The target is a Bacteroidota protein annotated as containing a terminase ATPase subunit N-terminal domain, and the sequence used may be only part of it.

Target sequence: MAKEKTTTRAKSGANKEAQKEHAYYLFMSKIPQKEIASRVGVTEKTVTKWKDEGGWEAKRAAKTISMDELVTKALGKINELLDSPEFNADSFSKAVAQLKSLKTSNTVDDEIMTFMSFQNFLIQNRINEGLTEEFIKQVVRQQDNYIQIRLGNG

The starting design is a 64-residue minibinder with two helices: MSLFFTMRLFERFLDELSESAEDFKRRLRRTGDRRRATRELVRSVKRAVKRFVRRLDEARRRLL

The site is largely helical. It includes the target's nonpolar M67, V71, L75, I78, L82, F87, F92 and M113, together with K100 and K103. All structures and binding outcomes described here are computed, not measured. Mutated positions always belong to the binder, and the residues they contact belong to the target.

The first candidate changes M to P at position 1, and the prediction is better binding. Neither residue holds a steady contact from this terminal loop, but the pose shifts: the binder's L3 gains target K63, its F4 gains D109 and its F10 gains M67. Proline may act indirectly by stiffening the start of helix 1. The mutation is kept.

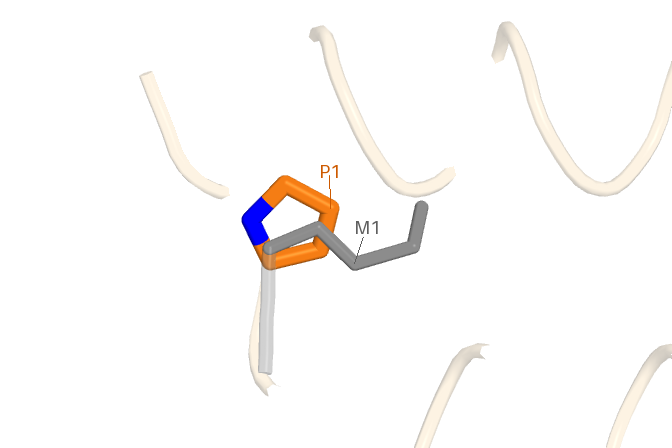
M to P at position 1, with the old binder laid onto the new pose and no target residue near enough to draw (in close-ups, old side chains are gray, new ones orange and target residues blue). Here and below, any dashes link polar atoms that lie close in one sampled model; some don't hold up in repeat predictions, and the text doesn't count them.

With R to N at position 8 and F to M at position 13, predicted affinity worsens sharply. In helix 1, R8 grazed D110 and M113, and F13 lay against L75. The mutant cannot be placed reliably, and the lost charge and lost ring cannot be judged separately.

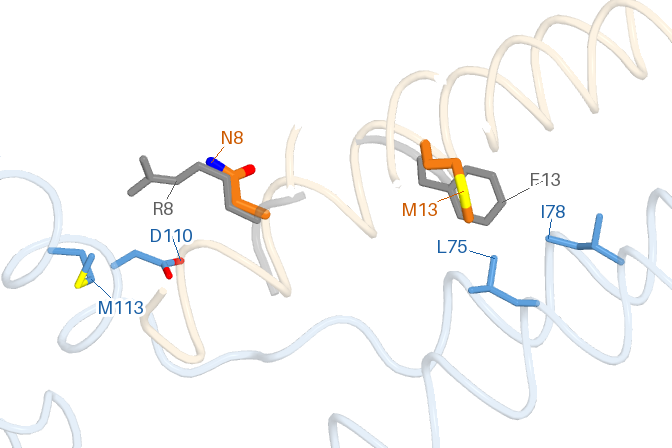
R to N at position 8 and F to M at position 13, with target L75, I78, D110 and M113.

For F to R at position 4, modelled affinity is far lower than for the best design so far. The ring rested against S29, D109 and M113, and no dependable pose forms without it. Despite the nearby acid, this spot appears to need nonpolar packing more than a positive charge.

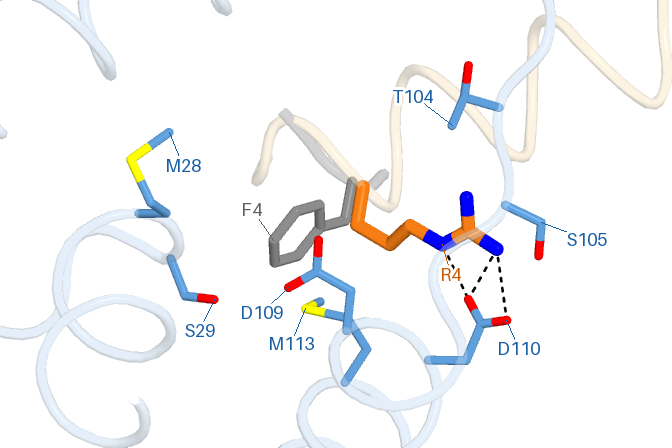
F to R at position 4, with target residues including S29, D109 and M113.

The candidate with M to F at position 7 is predicted to perform worse. Methionine lay against M67, and the mutant's placement is uncertain. A broad, rigid ring may not fit where a flexible chain did.

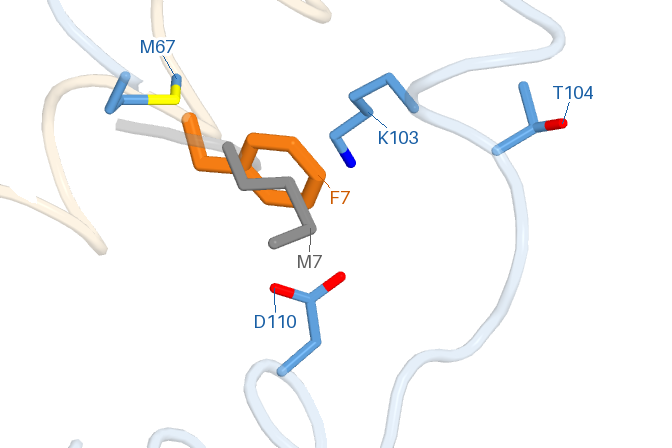
M to F at position 7, with target M67, K103, T104 and D110.

Changing V to M at position 45 gives a much worse prediction. Valine sat in helix 2 against L82 and F92. The mutant has no reliable pose, possibly because the longer side chain crowds this patch.

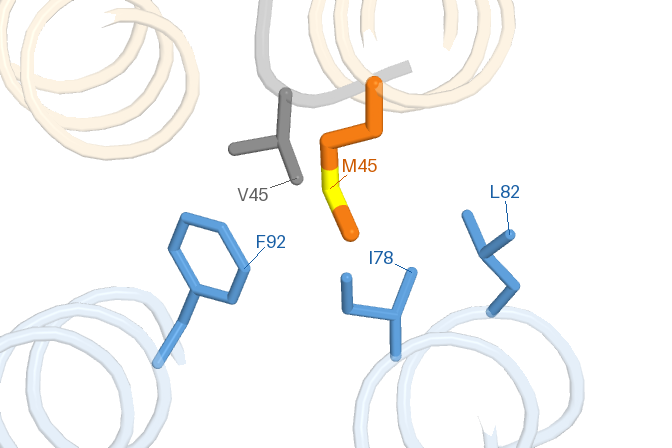
V to M at position 45, with target I78, L82 and F92.

With E to S at position 11 and K to R at position 46, computed affinity improves. Serine hydrogen-bonds to K103, where glutamate made only a packing contact in the preceding design. Arginine keeps lysine's contact with L82 and adds a hydrogen bond to its backbone. The binder's T6, F10 and V53 also gain target M67, K103 and L75, respectively, while its F4 loses D109. Either mutation could be responsible, and both are carried forward.

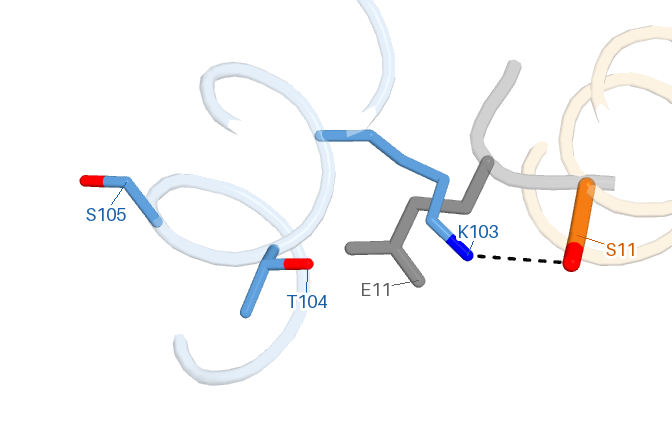
E to S at position 11, with target K103, T104 and S105.

For T to S at position 6 with A to E at position 59, expected affinity is far lower. T6 touched M67, whereas A59 in helix 2 had no steady partner. No trustworthy pose remains to show whether the missing methyl or the added charge matters more.

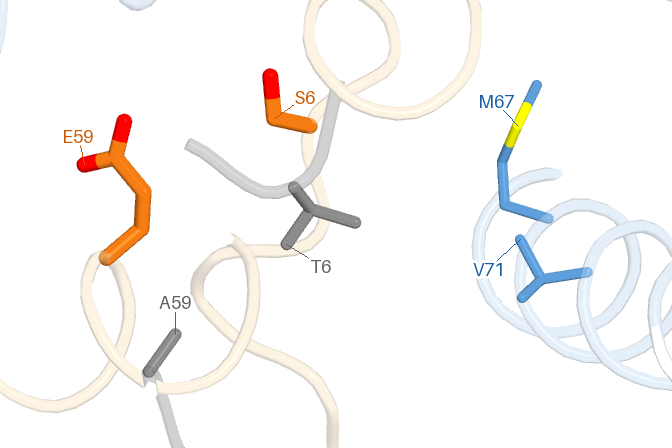
T to S at position 6 and A to E at position 59, with target M67 and V71.

The candidate combining L to S at position 3 and R to M at position 46 is predicted to perform far worse, and its placement is uncertain. L3 lay against M67 and M113, and methionine cannot reproduce arginine's hydrogen bond to the L82 backbone. Either loss could contribute.

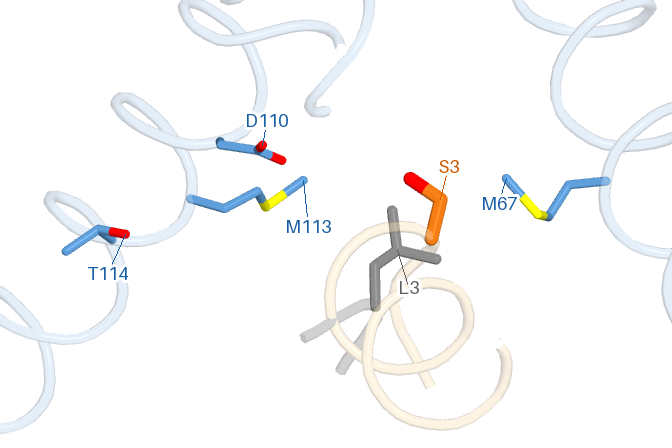
L to S at position 3, with target M67, D110, M113 and T114.

Changing V to L at position 42 gives a worse prediction. Both side chains reach from helix 2 to F87, although the binder's distant F10 loses target M67. The contacts offer no clear explanation.

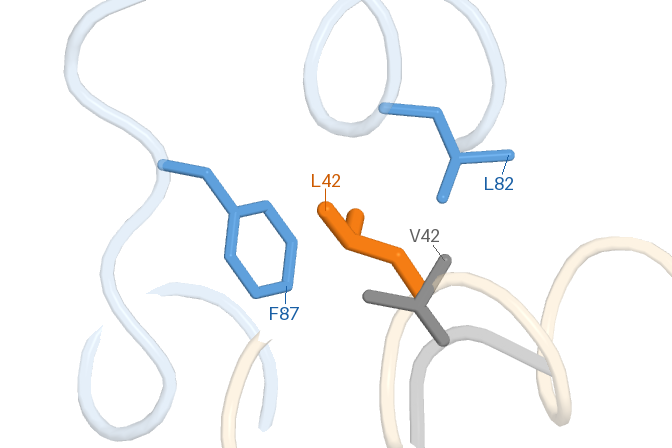
V to L at position 42, with target L82 and F87.

With L to Y at position 17 and L to V at position 41, predicted affinity falls steeply. L17 nestled among I78, F92 and V96, and L41 among F87, A89 and F92. The mutant lacks a reliable pose. Tyrosine may be too large or polar here, or valine too short.

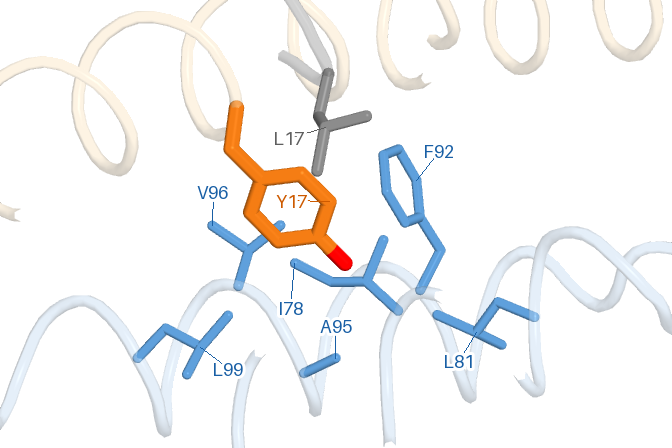
L to Y at position 17, with target residues including I78, F92 and V96.

For F to W at position 13, modelled affinity is higher. Phenylalanine reached only L75, whereas the larger indole spans A74, L75 and I78. This broader nonpolar coverage probably accounts for the gain, even though the binder's F10 loses target M67. Tryptophan is retained.

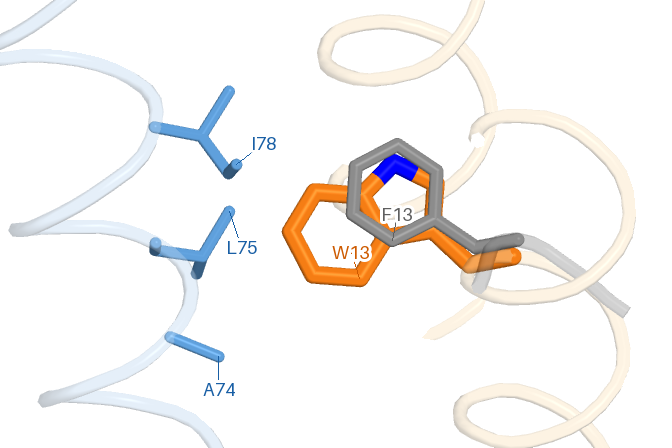
F to W at position 13, with target A74, L75 and I78.

The candidate with V to A at position 45 is predicted to perform on a par with the best design so far. Alanine still meets L82 and F92, while the binder's R46 gains a salt bridge to target D83 and its A21 loses F92. Given the methionine result, this position seems to tolerate shrinking better than growth. Valine stays.

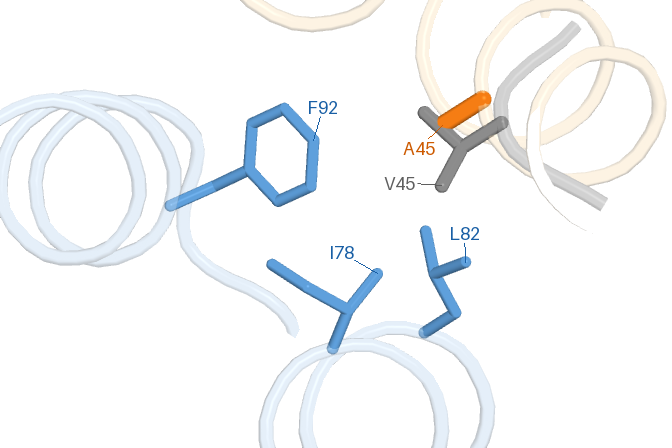
V to A at position 45, with target I78, L82 and F92.

Changing F to M at position 10 and F to Y at position 52 gives a much worse prediction. Methionine keeps L70 and V71 but loses A74 and K103, and tyrosine, in helix 2, keeps L75 but loses V71. Thinner packing on this target helix is a plausible cause, though neither mutation is tested alone.

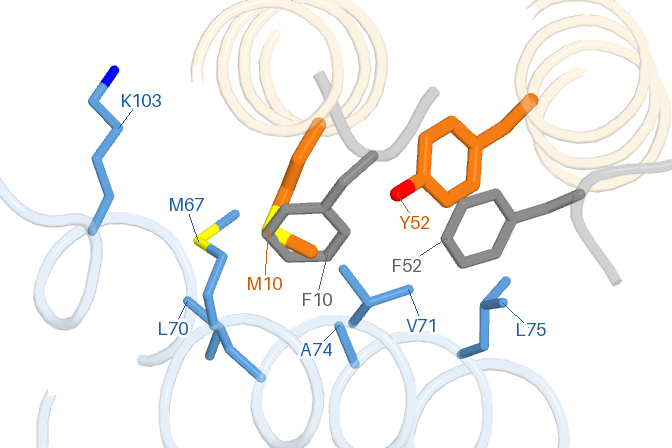
F to M at position 10 and F to Y at position 52, with target residues including L70, V71, A74 and L75.

With M to S at position 7, computed affinity is essentially maintained. Serine still touches M67 and adds a hydrogen bond to K103, which suggests that a large hydrophobic group is unnecessary here. The mutation is not adopted.

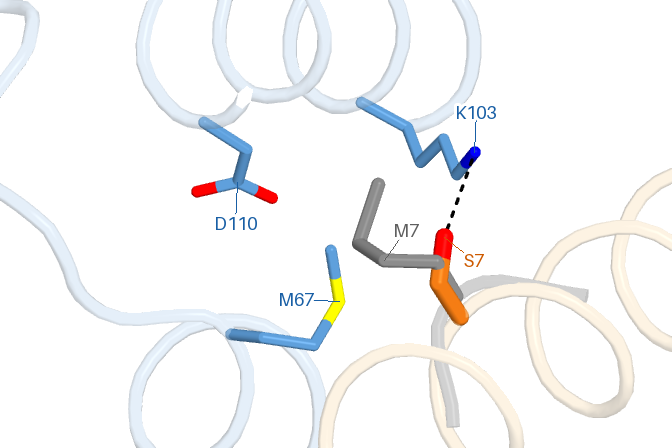
M to S at position 7, with target M67, K103 and D110.

For L to P at position 3 with M to E at position 7, expected affinity is higher. Position 3 moves from M67 to R60 and K63, near the start of helix 1, where proline is usually tolerated. Glutamate preserves the M67 contact and forms a salt bridge with K63, although it lies close to the similarly charged D109. The binder's S2 gains target S29 and K30, its F4 gains Y25, and its T6 loses M67. The reseated terminus and the salt bridge may both help, and the pair is kept.

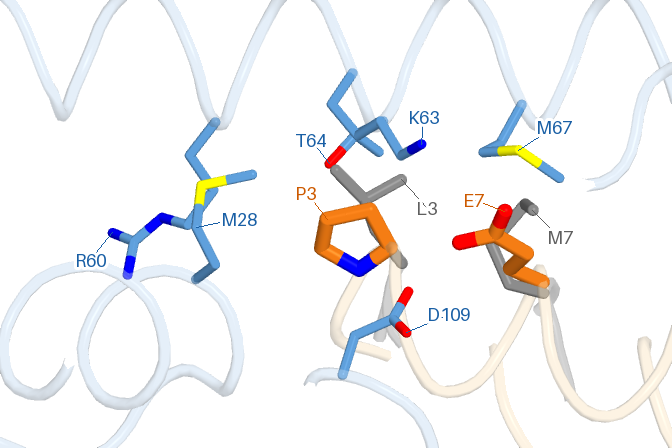
L to P at position 3 and M to E at position 7, with the old binder laid onto the new pose and target residues including R60, K63, M67 and D109.

The candidate with S to E at position 11 is predicted to perform about as well as the best design so far. Glutamate still lies against K103 but hydrogen-bonds to S105 instead, and the binder's E7 also reaches target S105. This reversal hints that the earlier paired gain owed more to the binder's R46, although the background has since changed. Serine stays.

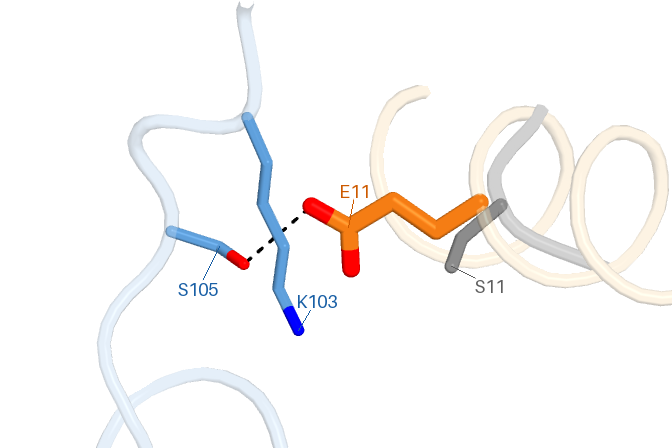
S to E at position 11, with target K103 and S105.

Changing L to I at position 14 makes no clear difference to the prediction. Isoleucine keeps L99 and K100 and adds K103. The binder's D15 switches its salt bridge from target K100 to K103, and its F4 loses S29. These exchanges appear to balance, and leucine is retained.

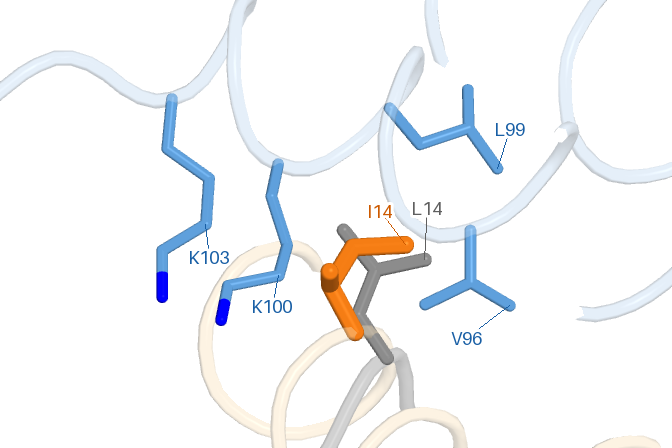
L to I at position 14, with target V96, L99, K100 and K103.

The best design overall carries P1, P3, E7, S11, W13 and R46. It has a confidently modelled interface and is predicted to bind far better than the start.

Final sequence: PSPFFTERLFSRWLDELSESAEDFKRRLRRTGDRRRATRELVRSVRRAVKRFVRRLDEARRRLL

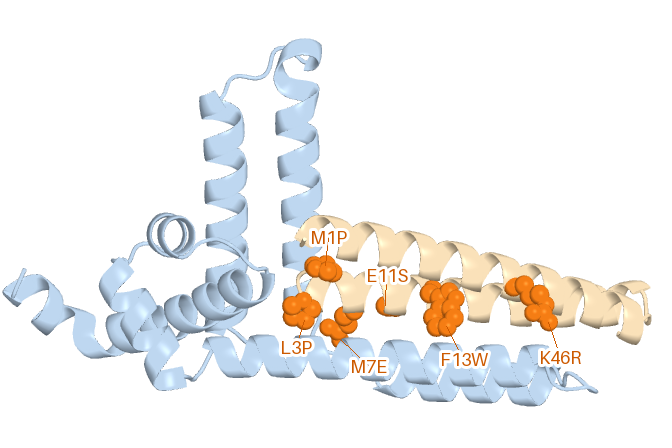
The final complex, with the target pale blue, the binder pale orange and side chains that differ from the start shown as orange spheres.

The predictions favor a closely fitted nonpolar face on the binder. Aromatic residues carry much of it: F4 against target M28 and M113, F10 and F52 around target V71, and W13 across target A74, L75 and I78. Aliphatic residues complete it, with leucine or isoleucine at 14, leucines at 17 and 41, valine at 42, and valine or alanine at 45. At the edges, the favored design has prolines at 1 and 3 and pairs binder E7 with target K63, R8 with D110, D15 with K100, and R46 with the L82 backbone. Position 11 accepts serine or glutamate.

The predictions disfavor arginine at 4, phenylalanine at 7, leucine at 42 and methionine at 45. The unfavorable paired mutations, at 8 and 13, 6 and 59, 3 and 46, 17 and 41, and 10 and 52, count against those particular combinations without showing which member is responsible.